# Substitutions in a nanobody against minor capsid protein

The target is minor capsid protein: MNANSPIPVFVLVHNVIVQETHNKSSPANSIYDDNQPTNHEINRVRVQPVNKKELSSQIPTIQGYNYILFIDRINSINQDNYLPQIDDTVIFDGQKHTITQISAVYSLEKEPHHWEVLLT

The starting nanobody, numbered sequentially along its chain: QVQLQESGGGLVQPGGSLRLSCAASGSHAGDTWWGWYRQAPGKQREPVAISGFMIEMLYAEPVKGRFTISRDNAQNKVYLQMNSLKPEDTAVYYCWLWFNNESEESWGQGTQVTVSS

Modelled complex:
């Protein structure tokens, strides 16, 4: 019996920028964009298209996503240790995506094995 | 809950071919990652070829173009076709299956592949 196997690095060929939303409780949020947007670079991730036919029965209330972002706890490089949140923007390949759902996936340890982040 | 049984290993000359087979027993969810790892003597176990639901078939650099993974969902089997084998491919090869829904890995017992003149 072996311990958890992280997602192998050769699968994790993508990089993303996660922009924290400033719409939360900050009174300084505005459309003028004078706030300090916080960008978090996460490297060694996997952005994978979604087969909506197979997933629609599993996530019936969230039908507007097109990608799953996989972030591995061990092999992904998350310099800021920032866990993406619902409504954050993910920039991938020059395109902006909104996070609609985040799932922590567990294995044998208390810490998550990886995260699955649903993107528009 | 899932048990994996590899077969097809053996001794082969350089340039030869082998096809590894892995039979999975028990039920499994559709959201799985699957593939093959290997471990050479004195080395760490390393991934060789991996795929999964909505993931293309991915290969470690030393095996690209020579190895092909595939899956037969009806028979619940995973395969590794190994062509143009080299002495560096000598290792115990392990079938690997990971069930995302149950957060559990399954490993086979391993099958020895030896590439030698």
């Amino acid at each position: 019996m072996n311990a958890n196997s992280p997602i192998p690095v050769f699968v994790l060929v993508h990089n993303v920028i996660v922009q924290e939303t400033h719409n939360k409780s900050s009174p300084a949020n505005s459309i003028y964009d004078d706030n300090q947007p916080t960008n978090h670079e996460i490297n060694r991730v996997r952005v994978q298209p979604v087969n909506k036919k197979e997933l629609s029965s599993q996530i019936p209330t969230i039908q507007g996503y097109n990608y799953i972002l996989f972030i591995d706890r061990i092999n992904s490089i998350n310099q800021d240790n920032y866990l993406p949140q619902i409504d954050d923007t993910v920039i991938f390949d020059g395109q902006k995506h909104t996070i609609t759902q985040i799932s922590a996936v567990y294995s044998l340890e208390k810490e998550p094995h990886h995260w699955e982040v649903l993107l528009t | 809950q899932v048990q994996l049984q590899e077969s097809g290993g053996g001794l082969v000359q350089p340039g030869g071919s082998l096809r590894l087979s892995c039979a999975a027993s028990g039920s499994h969810a559709g959201d799985t990652w699957w593939g093959w790892y290997r471990q050479a003597p004195g080395k760490q176990r390393e991934p060789v070829a991996i795929s999964g639901f909505m993931i293309e078939m991915l290969y470690a650099e030393p095996v690209k173009g020579r190895f092909t993974i595939s899956r037969d969902n009806a028979q619940n089997k995973v395969y590794l076709q190994m062509n143009s084998l080299k002495p560096e491919d000598t290792a115990v090869y392990y079938c690997w299956l990971w069930f995302n829904n149950e957060s559990e890995e399954s490993w086979g017992q391993g099958t020895q592949v030896t590439v030698s003149s």

All structures and binding outcomes here are computed predictions, not measurements.

## E56D

Binder Glu56, in CDR2, has no assignable contacts because the starting design lacks a reliable pose. Does E56D give better predicted affinity?

Yes, and this mutant becomes the parent. Asp56 forms a salt bridge with target Arg46. The charge is unchanged, so the shorter side chain probably positions it better.

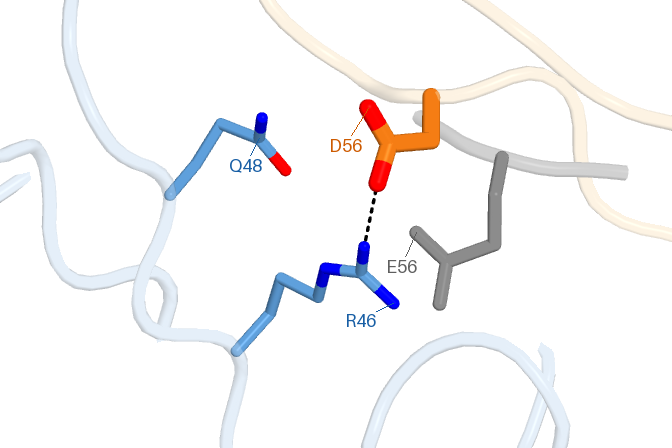
E56D beside target Arg46 and Gln48, with the old side chain gray, the new one orange and target residues blue. In every panel, a dashed line is a polar contact in that particular model; some don't hold up in repeat predictions, and the text doesn't count them.

## G52L

Binder Gly52, in CDR2, makes no lasting target contact. Does G52L weaken predicted binding?

No, it strengthens it greatly and is carried forward. Leu52 rests against target Arg46 and Gln48, plausibly filling empty space. The pose shifts, bringing binder Phe53 onto target Gln48 and Phe70, and binder Trp96 onto target Pro8.

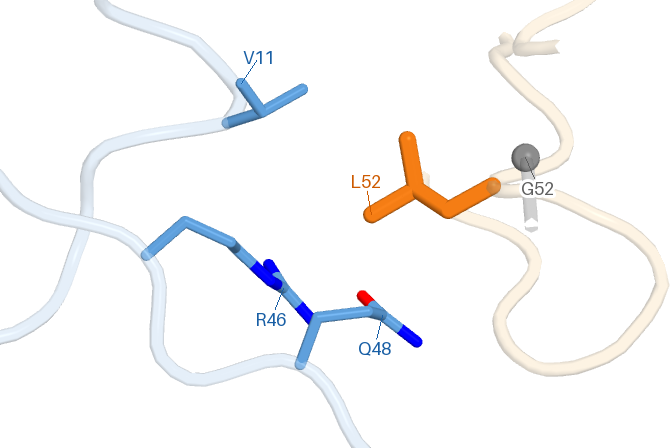
G52L near target Val11, Arg46 and Gln48, with the old binder overlaid on the new pose.

## F53T

Binder Phe53 lies against target Gln48 and Phe70. Is F53T a substitution you would regret ordering?

Probably, as predicted binding worsens, so the parent stays. In a shifted pose, Thr53 keeps Gln48 but loses Phe70, suggesting that a small polar group cannot replace contact between aromatic rings.

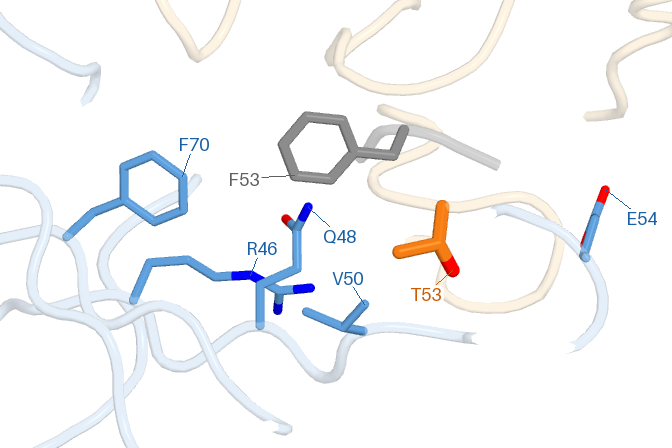
F53T with target Arg46, Gln48, Val50, Glu54 and Phe70.

## W98Y

Binder Trp98, in CDR3, touches target Ile7 and His114. If W98Y is introduced, is binding predicted to drop?

Yes, sharply, and Trp98 stays. Tyr98 keeps Ile7 and hydrogen-bonds to target His113 and the Ser5 backbone, but loses His114, and several CDR2 contacts disappear. The new bonds apparently cannot replace tryptophan's broad surface.

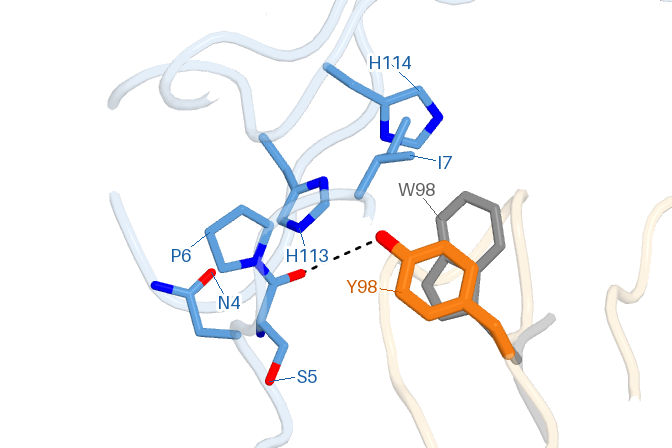
W98Y among target Ser5, Ile7, His113 and His114.

## W96Y and E104T

In the binder's CDR3, Trp96 rests on target Pro8, while Glu104 grazes target Asn4. Which way does predicted binding move with W96Y and E104T?

Downward, so neither is kept. Neither new residue holds a target contact. Losing tryptophan's packing against proline is a plausible cause, though this mutant cannot separate the two substitutions.

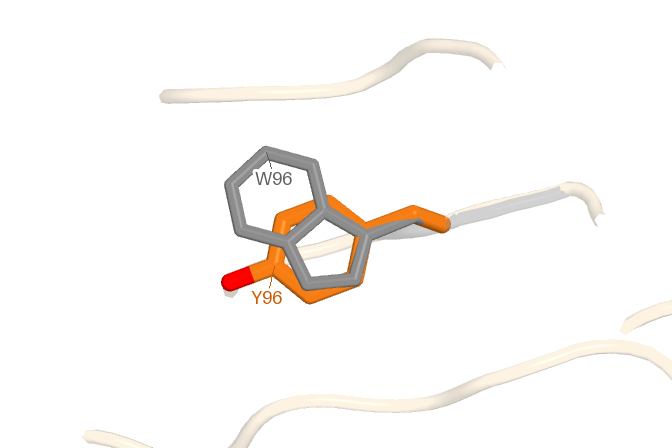
W96Y with the old binder overlaid on the new pose and no target residue near enough to draw.

## N100P and S103A

Binder Asn100 touches target Phe70 and Glu116, hydrogen-bonding to Glu116 and, through its backbone, to His114. Binder Ser103 hydrogen-bonds to target His113 and Asn4. Do N100P and S103A, both in CDR3, give better predicted affinity than the parent has?

Yes, and both join the parent. Pro100 retains Phe70 and the His114 bond, while Ala103 sits against His113. Hydrogen bonds are lost, so the contacts do not explain the gain, and neither substitution can be credited alone.

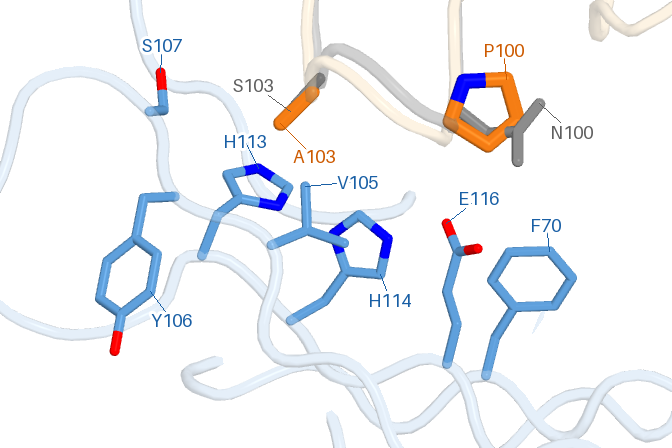
N100P and S103A near target Phe70, His113, His114 and Glu116.

## L58F

Binder Leu58, in CDR2, nestles against target Phe10, Val11 and Arg46. Does L58F weaken predicted binding?

Yes, greatly, so leucine stays. Phe58 keeps only Phe10, and binder Leu52 and Asp56 lose contacts too. The ring may be too bulky here, displacing its neighbors.

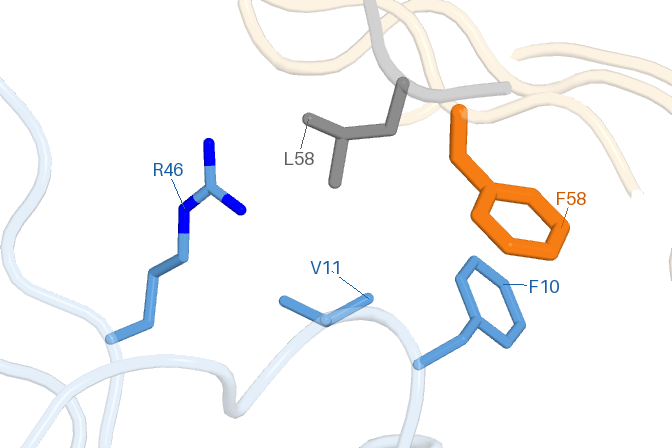
L58F with target Phe10, Val11 and Arg46.

## E102L

Binder Glu102, in CDR3, only brushes target Val105 and Tyr106. Would you regret ordering E102L?

Not really: predicted binding is about the same, and the parent stands. Leu102 skims the same residues, probably too lightly for its hydrophobicity to matter.

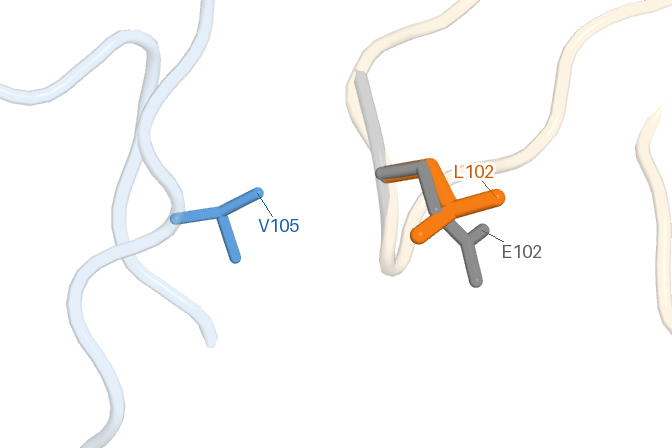
E102L beside target Val105.

## L52N and F53I

Binder Leu52 contacts target Arg46 and Gln48, and binder Phe53 contacts target Gln48, Leu55 and Phe70. Assuming L52N and F53I are made, is binding predicted to drop?

Yes, and both are discarded. The pose shifts, Asn52 has no stable partner, and Ile53 meets target Leu55 and Gln58. Reduced packing at either position could be responsible.

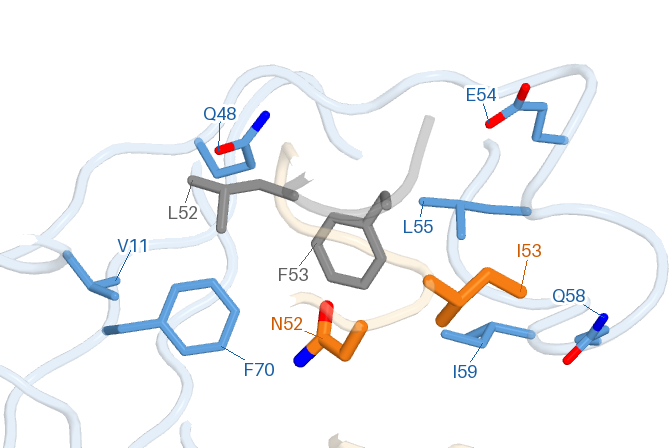
L52N and F53I near target Gln48, Leu55, Gln58 and Phe70.

## W96I

Binder Trp96 leans on target Pro8. In which direction does W96I move predicted binding?

Steeply downward, so tryptophan remains. Ile96 makes no lasting contact, and binder Pro47 and Ile50 meet Pro8 instead. Tyrosine also loses this contact, suggesting that it takes tryptophan's larger ring to reach the proline.

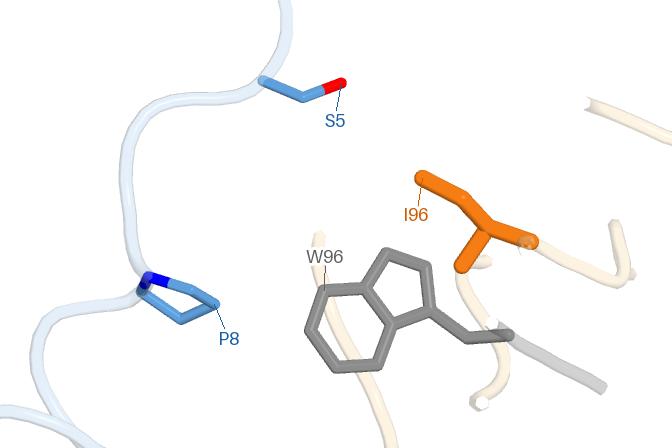
W96I with target Ser5 and Pro8.

## L58A and N101L

Binder Leu58 touches target Phe10, Val11 and Arg46, while binder Asn101 grazes target Val105 and Glu116. Do L58A and N101L improve predicted affinity?

No, it is poorer, and the parent stays. Leu101 reaches target Ile59 and Ile68, but Ala58 loses Arg46 and binder Trp96 leaves target Pro8. Alanine may be too small, though its effect is not isolated.

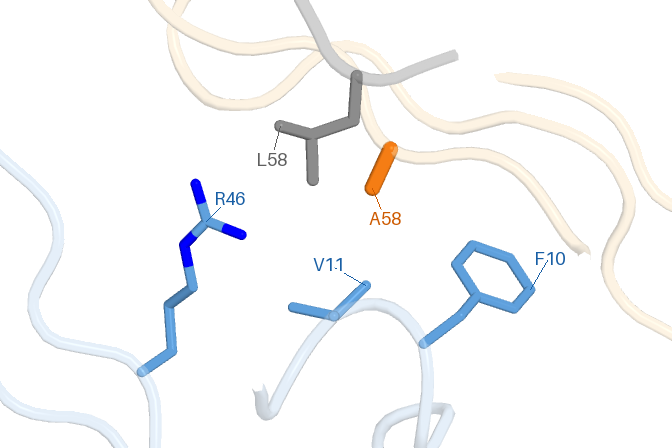
L58A with target Phe10, Val11 and Arg46.

## I50Q and L58Y

Binder Ile50 and Leu58 both contact target Phe10, and Leu58 also meets target Val11 and Arg46. Do I50Q and L58Y weaken predicted binding?

Yes, severely, and neither is retained. The mutant has no reliable pose from which to read contacts. Added polarity against a hydrophobic patch, or another ring at position 58, may be to blame.

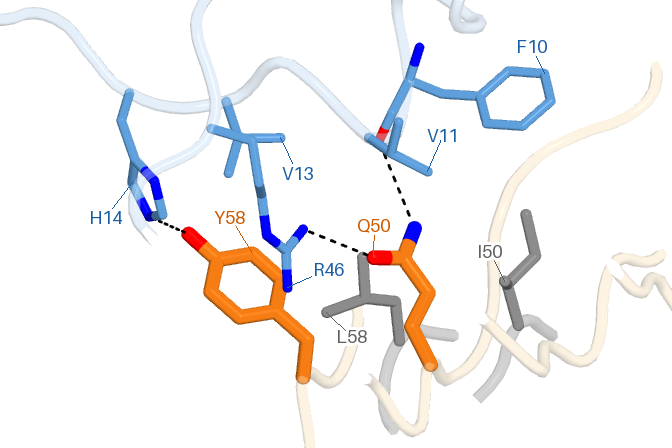
I50Q and L58Y near target Phe10, Val11 and Arg46.

## W33F and P100L

Binder Trp33, in CDR1, spans target Ile7, Val11 and Phe70. Binder Pro100 touches Phe70, and its backbone hydrogen-bonds to target His114. Is W33F with P100L an order you would regret?

Probably, since predicted binding worsens, and the parent stands. Phe33 loses Ile7. Leu100 adds target Ile59, Ile68 and Glu116 but gives up the His114 bond. Either loss might outweigh the added packing.

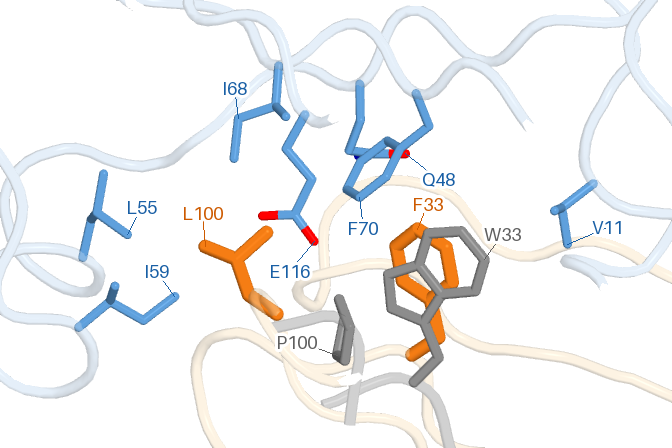
W33F and P100L among target Val11, Ile59, Ile68, Phe70 and Glu116.

## D56Y

Binder Asp56 makes a salt bridge with target Arg46 and a hydrogen bond to target Gln48. With D56Y in place, is binding predicted to drop?

Yes, by a wide margin, so aspartate stays. Tyr56 only grazes both residues. Since glutamate also fares worse, the site seems to favor a side chain that is both short and negative.

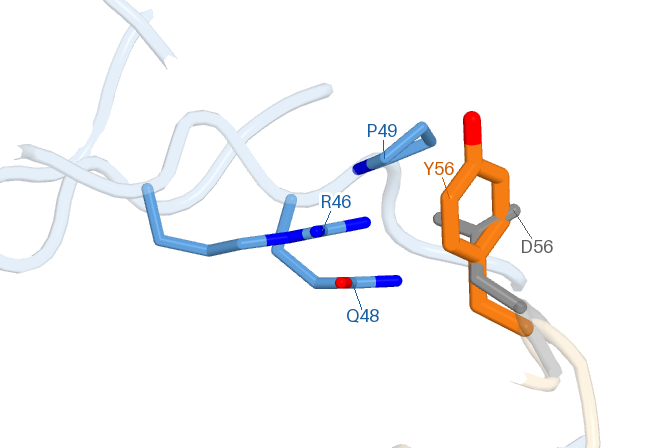
D56Y with target Arg46, Gln48 and Pro49.

## E102R

Binder Glu102 lightly touches target Val105 and Tyr106. Which way, if any, does E102R move predicted binding?

Neither way appreciably, and the parent is retained. Arg102 brushes the same pair and target Gln58. Tolerance of a charge reversal suggests a peripheral position.

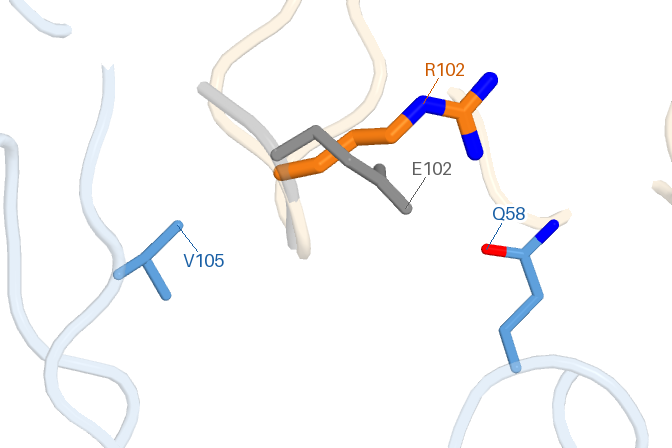
E102R beside target Gln58 and Val105.

## A29V and E102I

Binder Ala29, in CDR1, has no stable target partner, and binder Glu102 skims target Val105 and Tyr106. Do A29V and E102I give better predicted affinity?

No, it is about equal, and neither is adopted. Val29 still lacks a partner and Ile102 merely skims the same pair, so the added hydrophobic surface probably stays exposed.

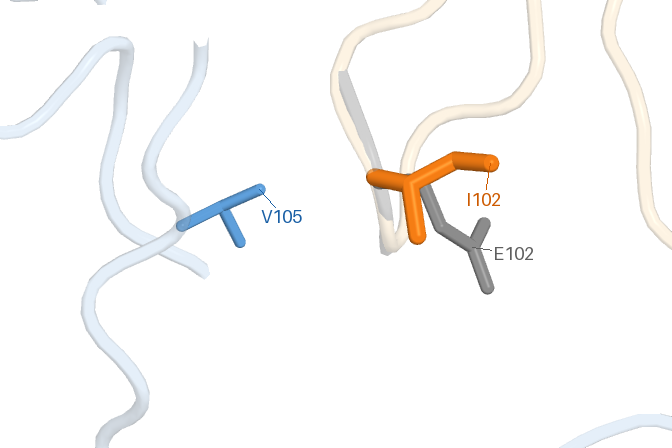
E102I beside target Val105.

## P100G

Binder Pro100 rests on target Phe70 and bonds through its backbone to target His114. Does P100G weaken predicted binding?

No, it looks unaffected, and the parent stays. Gly100 keeps the His114 bond and loses Phe70, which binder Trp98 picks up. The proline ring therefore appears dispensable.

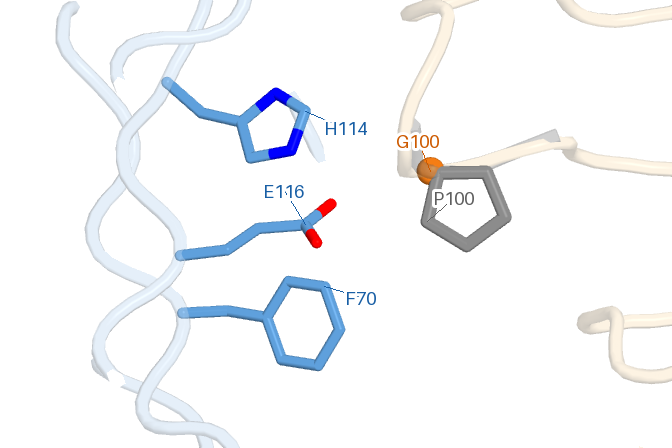
P100G with target Phe70, His114 and Glu116.

## What the predictions favor

The best design carries G52L, E56D, N100P and S103A, and is predicted to bind far better than the start, with a confidently modelled interface: QVQLQESGGGLVQPGGSLRLSCAASGSHAGDTWWGWYRQAPGKQREPVAISLFMIDMLYAEPVKGRFTISRDNAQNKVYLQMNSLKPEDTAVYYCWLWFPNEAEESWGQGTQVTVSS

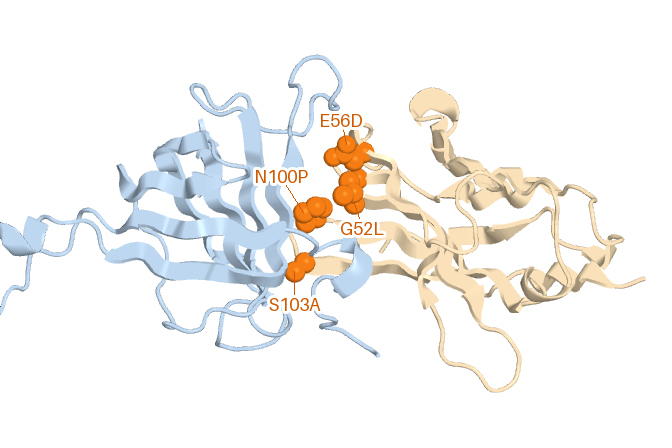
The whole complex, with the target pale blue, the binder pale orange and side chains that differ from the start as orange spheres.

In the binder's CDR2, the predictions favor a short acid, Asp56, paired with target Arg46, and Leu52 lying against target Arg46 and Gln48. They favor aromatic Phe53 reaching target Phe70, and medium-sized aliphatic Leu58 against target Phe10 and Val11. In CDR3, they favor tryptophan at both 96 and 98, the first on target Pro8 and the second on target Ile7 and His114.

Binder Trp33, Ile50 and Ala103, along with the backbone bond from position 100 to target His114, also look worth preserving, though the evidence comes from paired substitutions. Binder position 102 tolerates varied chemistry, 29 accepts valine, and 100 accepts glycine.

The predictions argue against rings at binder positions 56 and 58, smaller replacements for Phe53, Trp96 or Trp98, and assuming that extra contacts will make up for lost ones.